Client: The target is a predicted nucleic-acid-binding PIN domain protein from Coriobacteriia: MPSKKINTIIDETVILRYLLNDNKAQARQARKIIETGIACTYPEIIARVAVCLRDVHRVPRTVIAASLIALLDEVNVPEEAVVRYASRLFGSSPLDYVDCLMVARNTVSGIPFVSFDKPIMKRTFTV

The starting nanobody, numbered sequentially along its chain, is: QVQLVESGGGMVQPGGSLRLSCAASGFDFEYSWMSWVRRAPGKGPEWVSYIILGDKLILYADSVKGRFTISRDNAKNTLYLQMNSLKPEDTALYYCARLDADSPSGAYWGQGTQVTVSS

The two are predicted to dock like this:
């Protein structure tokens, strides 16, 4: 009988152990979940990972973007196209990741929005 | 205790090659997110290369791309940086680093090994 594929929700603690491999037991568990294709997460969790890599680990934005895009090939997220775009934008701009998500939703999904933040206004359209 | 010990630095003429080594101990070396960082005289730290998810994702700074190769030997717990076509601007103290959520600075660092490229 074919195996039923079950999606398991993971948070930033699992993702960071997977990426960093800085705890042997937890990293092994994280690899098992992620590499079998059953893991799912959410755009807000990807944002937490990006901020942690930038602020705690001082990773260059281009490296963060590459690592998130590689992660997205292995985990399921809603709005995947938006999250991929936001990750690329995060790597090529000074915007915070959450702002990159809002710009991505405007650009990828075609939804106008309003902001009083000048850097965001420069990258979006409004009604 | 996490320990990282760099070696293999030295003096070399432009166009020459060196291989740096980083002997690692005190942690699970395989798949660890590791990097090479350099500090040139009078400058701040500059990232050189990252190796992530074992060797599934390898990244280089634009200034070294095509000339430097990062690799690791898990049996020896050793990270390498093969540096070819060396230029005077590659002169720096080279550090290996291991990213770690439990470190106060976000990473553990070695003491560095000096690379000097001069004619």
């Amino acid at each position: 009988m074919p195996s039923k594929k079950i999606n398991t929700i993971i948070d930033e603690t699992v993702i960071l152990r997977y990426l960093l491999n800085d705890n042997k037991a937890q990293a092994r568990q994280a690899r098992k979940i992620i590499e079998t294709g059953i893991a799912c997460t959410y755009p807000e969790i990807i944002a937490r990972v990006a901020v942690c890599l930038r602020d705690v680990h001082r990773v260059p934005r281009t490296v963060i973007a590459a690592s998130l895009i590689a992660l997205l090939d292995e985990v399921n997220v809603p709005e995947e196209a938006v999250v991929r775009y936001a990750s690329r934008l995060f790597g090529s701009s000074p915007l915070d990741y959450v702002d990159c998500l809002m710009v991505a939703r405007n650009t990828v999904s075609g939804i106008p929005f309003v902001s009083f933040d000048k850097p965001i206004m420069k990258r979006t359209f409004t009604v | 205790q996490v320990q990282l010990v760099e070696s293999g630095g030295g003096m070399v003429q432009p166009g020459g090659s060196l291989r740096l080594s980083c002997a690692a101990s005190g942690f699970d070396f395989e798949y660890s997110w590791m990097s090479w960082v350099r500090r040139a005289p009078g400058k701040g730290p500059e990232w050189v290369s990252y190796i992530i998810l074992g060797d599934k994702l390898i990244l280089y700074a634009d200034s070294v791309k095509g000339r430097f190769t990062i690799s690791r030997d898990n049996a020896k717990n050793t990270l390498y940086l093969q540096m070819n076509s060396l230029k005077p601007e590659d002169t720096a103290l080279y550090y290996c680093a291991r990213l770690d959520a439990d470190s106060p600075s976000g990473a553990y660092w070695g003491q560095g090994t000096q690379v000097t490229v001069s004619s």

What is the site like?

Consultant: Binder CDR1 and CDR3 meet a helix end and loop at target Leu19 to Asp22, and CDR3 also reaches target His57. CDR2 and framework Trp47 cover a nonpolar patch around target Pro60 and Val63. All structures, gains and losses here are computed, not measured.

Client: Does Trp33Tyr+Leu99His reduce affinity?

Consultant: Yes, predicted affinity falls. In CDR1, Tyr33 hydrogen-bonds to target Ser67 but loses tryptophan's contacts with target Leu19 and Leu53. In CDR3, His99 trades packing against target Leu20 and His57 for a bond to the latter's backbone. Lost nonpolar contact may matter, but neither substitution is isolated.

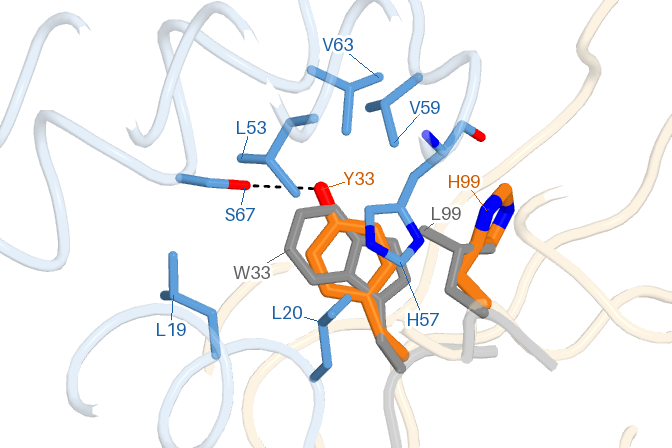
Trp33Tyr+Leu99His near target Leu19, Leu20, His57 and Ser67, with old side chains gray, new ones orange and target residues blue. In every panel, a dashed line is a polar contact in that particular model; the text goes by what most predictions agree on, which may be fewer bonds.

Client: Is Ile52Pro deleterious to binding?

Consultant: Yes, it is predicted to be. Either residue only grazes the target, but binder Arg98 loses its hydrogen bond to target Asn21. Proline may distort CDR2 and shift its neighbors.

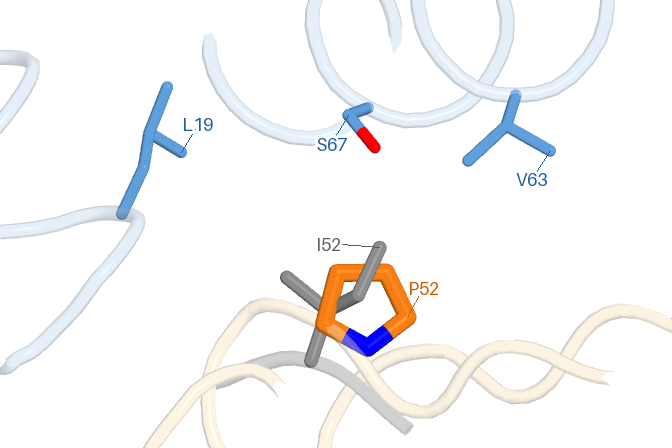
Ile52Pro near target Leu19, Val63 and Ser67.

Client: Is the Tyr31Ala design a better binder than the running best?

Consultant: No, it is modelled as far poorer. Alanine still touches target Asn21 but no longer reaches target Arg31, and binder Trp33 switches its hydrogen bond from target Leu20 to Leu19. The ring may help seat CDR1.

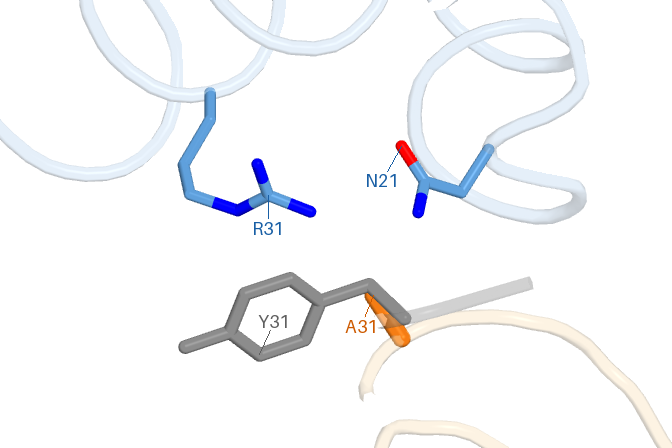
Tyr31Ala beside target Asn21 and Arg31.

Client: Does Asp100Lys lower affinity?

Consultant: Yes, computed affinity drops sharply. Lysine removes a like-charge pairing between CDR3 and target Asp22, and its backbone bonds to target His57, while binder Trp33 loses its backbone bond to target Leu20. These contacts do not readily explain so large a loss.

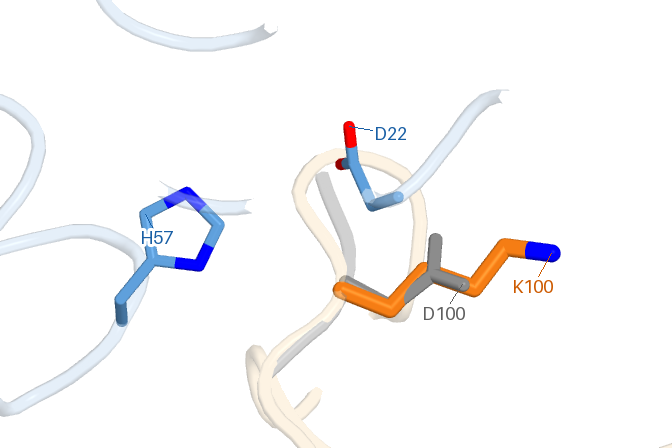
Asp100Lys with target Asp22 and His57.

Client: Is Leu99Ile harmful to binding?

Consultant: Yes, the predicted harm is large. Both isomers rest against target Leu20 and His57, but binder Trp33 switches backbone partners and binder Leu53 leaves target Tyr18. Branching nearer the backbone may disturb a close fit.

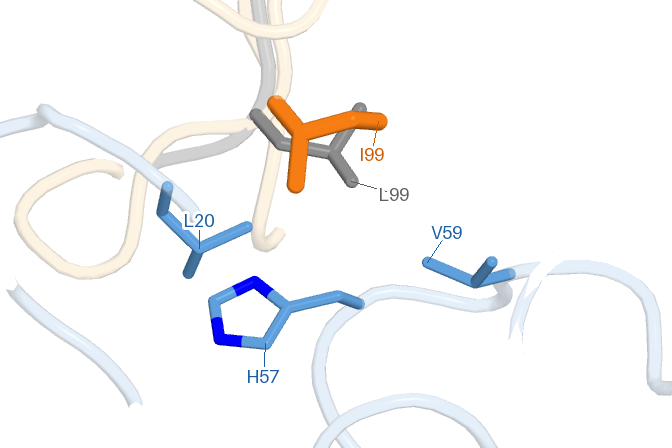
Leu99Ile among target Leu20, His57 and Val59.

Client: Does Tyr31His bind better than the running best?

Consultant: No, it is expected to bind less well. Histidine keeps the contact with target Asn21 but loses Arg31, and binder Trp33 changes partners as it does with alanine. A smaller, polar ring seems an inadequate replacement.

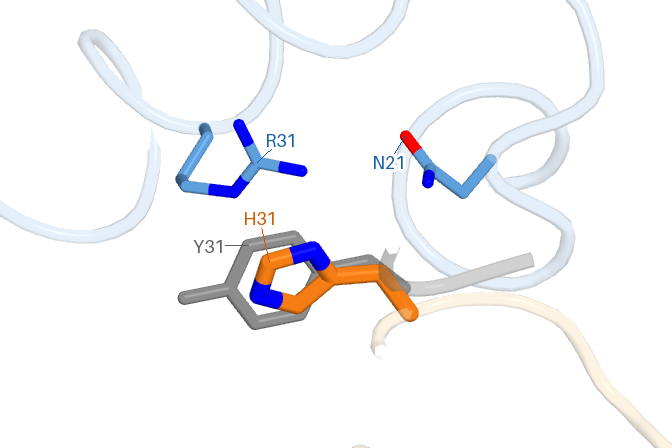
Tyr31His beside target Asn21 and Arg31.

Client: Does Glu30Gly+Asp100Ser reduce affinity?

Consultant: No, predicted affinity rises, and this becomes the running best. In CDR1, Gly30 gives up a backbone bond to target Asn21. Ser100 hydrogen-bonds to target Asp22, where aspartate puts two negative charges together. Relief of that repulsion plausibly helps, though this design alone cannot apportion the credit.

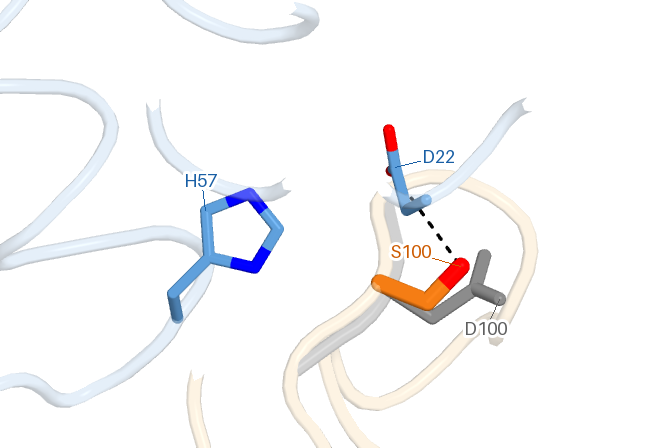
Asp100Ser with target Asp22 and His57.

Client: Is Ser100Pro deleterious?

Consultant: Yes, in the prediction. Proline exchanges the bond to target Asp22 for contact with target Leu20, while binder Arg98 and Gly106 lose their hydrogen bonds to the target. Its rigid backbone may misalign CDR3.

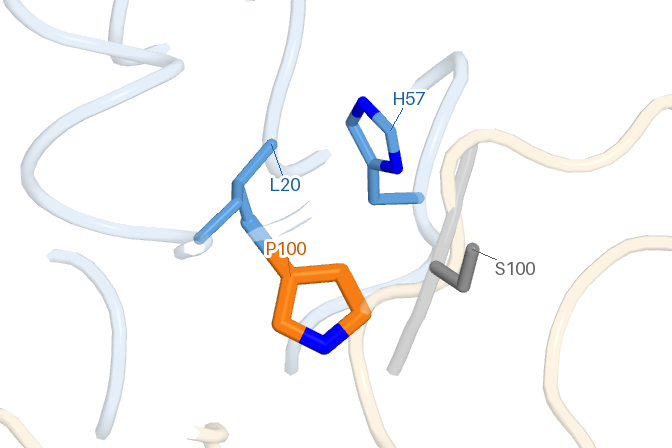
Ser100Pro near target Leu20 and His57, with the old binder laid onto the new pose.

Client: Is the Tyr31Phe design better than the running best?

Consultant: Yes, it is the better predicted binder and carries forward. Both rings lie against target Asn21, so the hydroxyl appears dispensable. Binder Lys56 gains a salt bridge to target Glu74, while binder Ser100 loses its bond to target Asp22, leaving the cause uncertain.

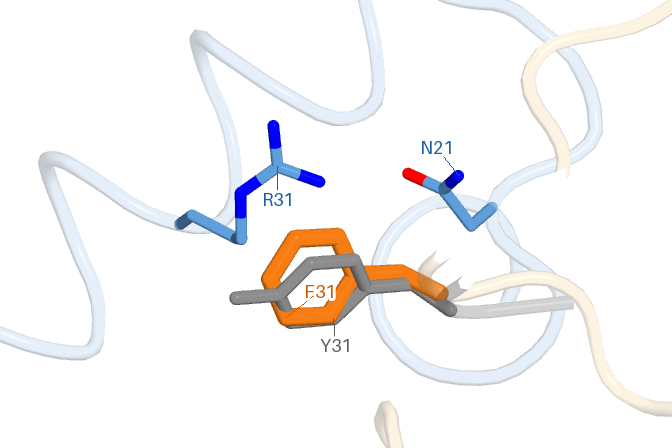
Tyr31Phe beside target Asn21 and Arg31.

Client: Does Tyr50Arg weaken binding?

Consultant: Yes, greatly, by the predictions. Tyr50 in CDR2 covers target Pro60 and Val63, a nonpolar surface that probably suits a charged group poorly. The arginine design cannot be placed reliably, so its contacts are unknown.

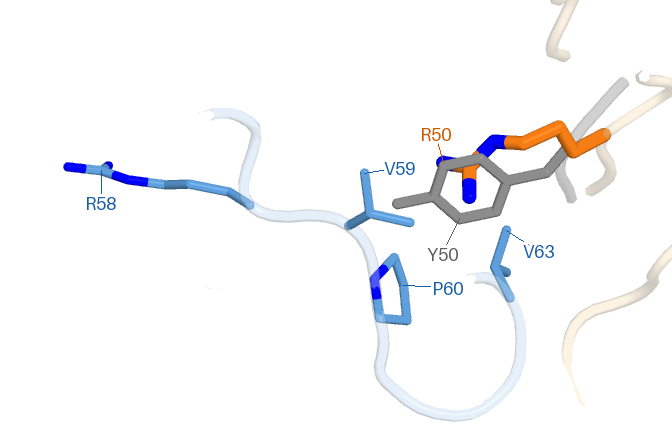
Tyr50Arg near target Arg58, Val59, Pro60 and Val63.

Client: Is Phe31Thr detrimental?

Consultant: Yes, modelled binding suffers. Threonine adds a hydrogen bond to target Asn21, but binder Leu53 loses its packing against target Tyr18 and Leu19. The extra bond apparently cannot replace the ring's bulk.

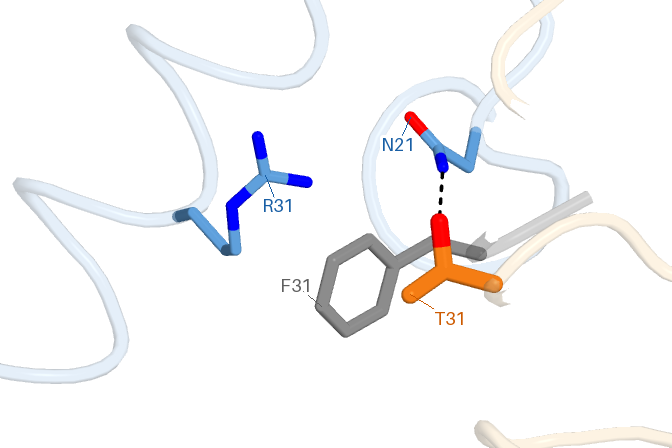
Phe31Thr beside target Asn21 and Arg31.

Client: Does Ser100Asp improve on the running best?

Consultant: No, its predicted binding is far poorer. Serine only brushes target Asp22, whereas aspartate brings back the like charge, and a new salt bridge from binder Asp102 to target Arg17 does not compensate. This isolates position 100 and supports the repulsion explanation.

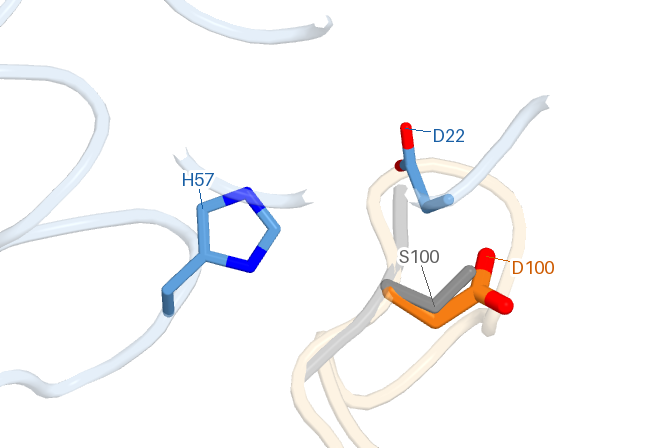
Ser100Asp with target Asp22 and His57.

Client: Does Phe31Leu+Ser100Tyr reduce affinity?

Consultant: Yes, expected affinity falls steeply. The design removes the ring against target Asn21 and adds bulk where serine sits near target Asp22 and His57. With no dependable model of the complex, contacts offer no explanation, and either substitution could be responsible.

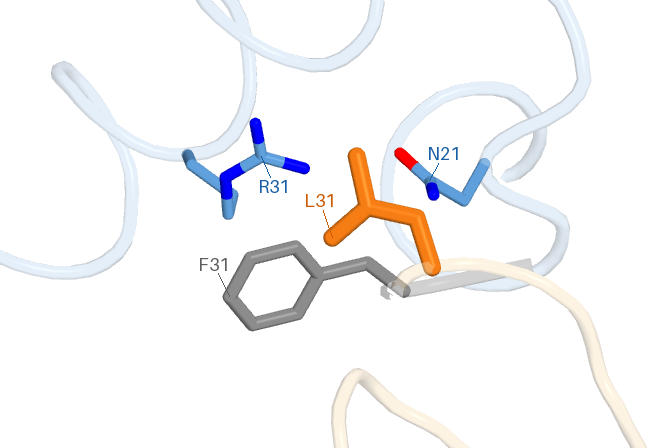
Phe31Leu beside target Asn21 and Arg31.

Client: Is Trp33Phe deleterious?

Consultant: No, it is predicted to be advantageous and joins the running best. Phenylalanine keeps the packing against target Leu19, Leu20 and Val59, while losing target Leu53 and the backbone bond to Leu20. Binder Asp28 gains a backbone bond to target Asn21. A compact, wholly nonpolar ring may fit this hydrophobic patch more easily.

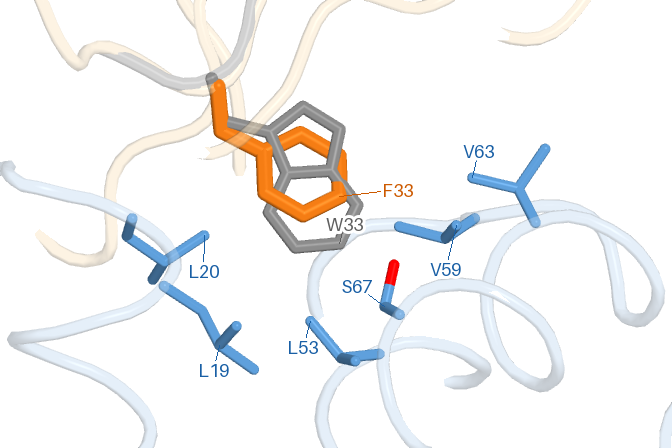
Trp33Phe among target Leu19, Leu20, Leu53 and Val59.

Client: Is the Gly106Gln design a better binder than the running best?

Consultant: No, it is computed to be much poorer. Glycine's backbone bonds to target His57, while glutamine makes no lasting contact, and binder Phe33 loses target Leu19. This part of CDR3 may need glycine's small size or backbone freedom.

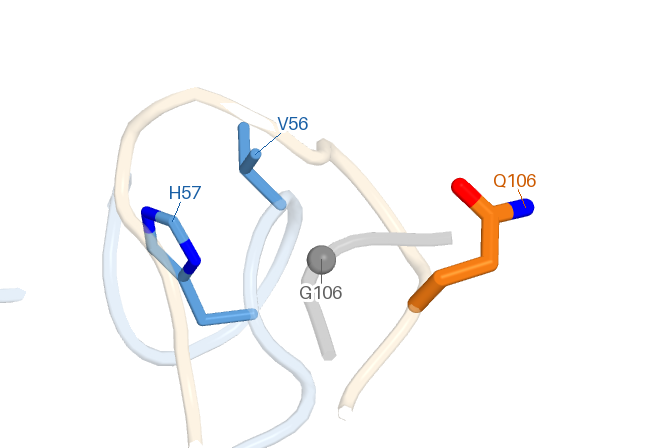
Gly106Gln near target Val56 and His57.

Client: Does Ser100Asp+Ser105Pro lower affinity?

Consultant: Yes, the predicted drop is large. Pro105 lies against target Val56 and Arg58, where serine barely reaches Val56, but Asp100 again faces target Asp22, and binder Arg98 and Gly106 lose hydrogen bonds. Ser100Asp is costly alone, so proline's own effect is unclear.

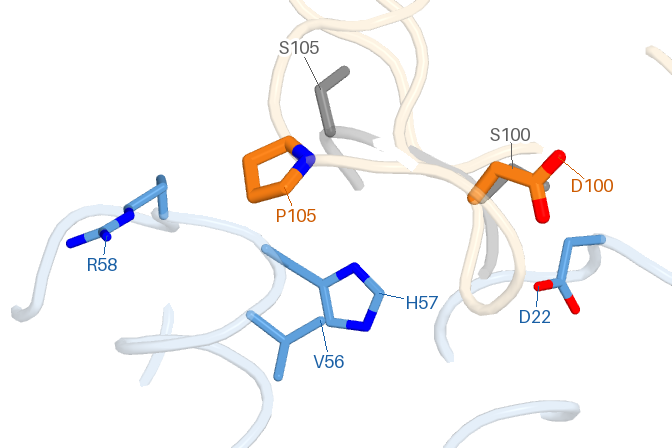
Ser100Asp+Ser105Pro with target Asp22, Val56, His57 and Arg58.

Client: Is Ala101Leu harmful to binding?

Consultant: Yes, according to the model. This CDR3 leucine keeps alanine's backbone bond to target Asp22 and adds packing against target Leu16, Arg17, Leu20 and His57. The added contacts do not explain the loss, though crowding is possible.

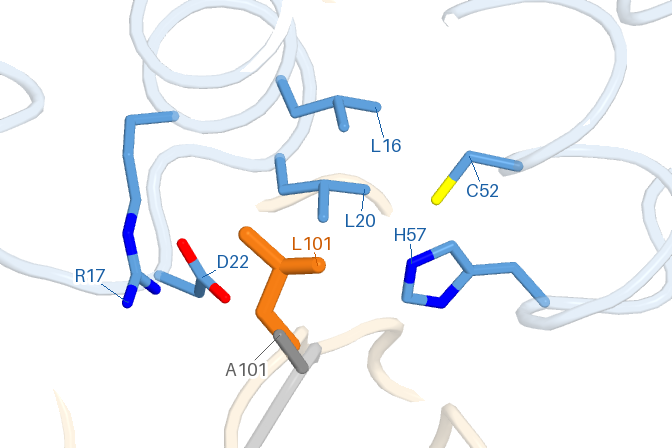
Ala101Leu among target Leu16, Arg17, Leu20, Asp22 and His57.

Client: Which design is best overall?

Consultant: Glu30Gly+Tyr31Phe+Trp33Phe+Asp100Ser, which has a confidently modelled interface and is predicted to bind far better than the start: QVQLVESGGGMVQPGGSLRLSCAASGFDFGFSFMSWVRRAPGKGPEWVSYIILGDKLILYADSVKGRFTISRDNAKNTLYLQMNSLKPEDTALYYCARLSADSPSGAYWGQGTQVTVSS

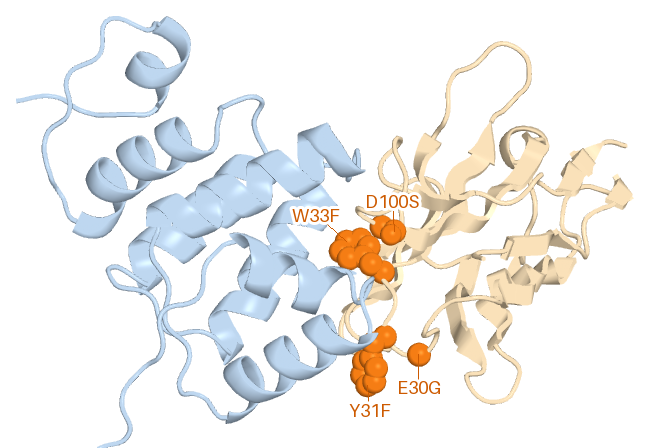
The final complex, with the target pale blue, the binder pale orange and side chains that differ from the start as orange spheres.

Client: What does this target want from a binder?

Consultant: In CDR1, the predictions favor nonpolar aromatic rings: Phe31 against target Asn21, and Phe33 on target Leu19, Leu20 and Val59. Gly30 is carried along but never assessed alone.

In CDR3, they favor Leu99 against target Leu20 and His57, and a small, neutral serine at 100 near target Asp22. Ala101 and Gly106 do better left small, bonding through their backbones, while Arg98 bonds to the backbone of target Asn21.

Binder Trp47, Tyr50, Leu57 and Leu59 cover target Pro60, Val63, Ala66 and Ser67, though only Tyr50 is varied. Binder Leu53 meets target Tyr18 and Leu19, and binder Lys56 pairs with target Glu74.

The predictions disfavor small or polar replacements for the ring at binder position 31, arginine at 50, proline at 52 or 100, isoleucine at 99, either charge at 100, and added bulk at 101 or 106.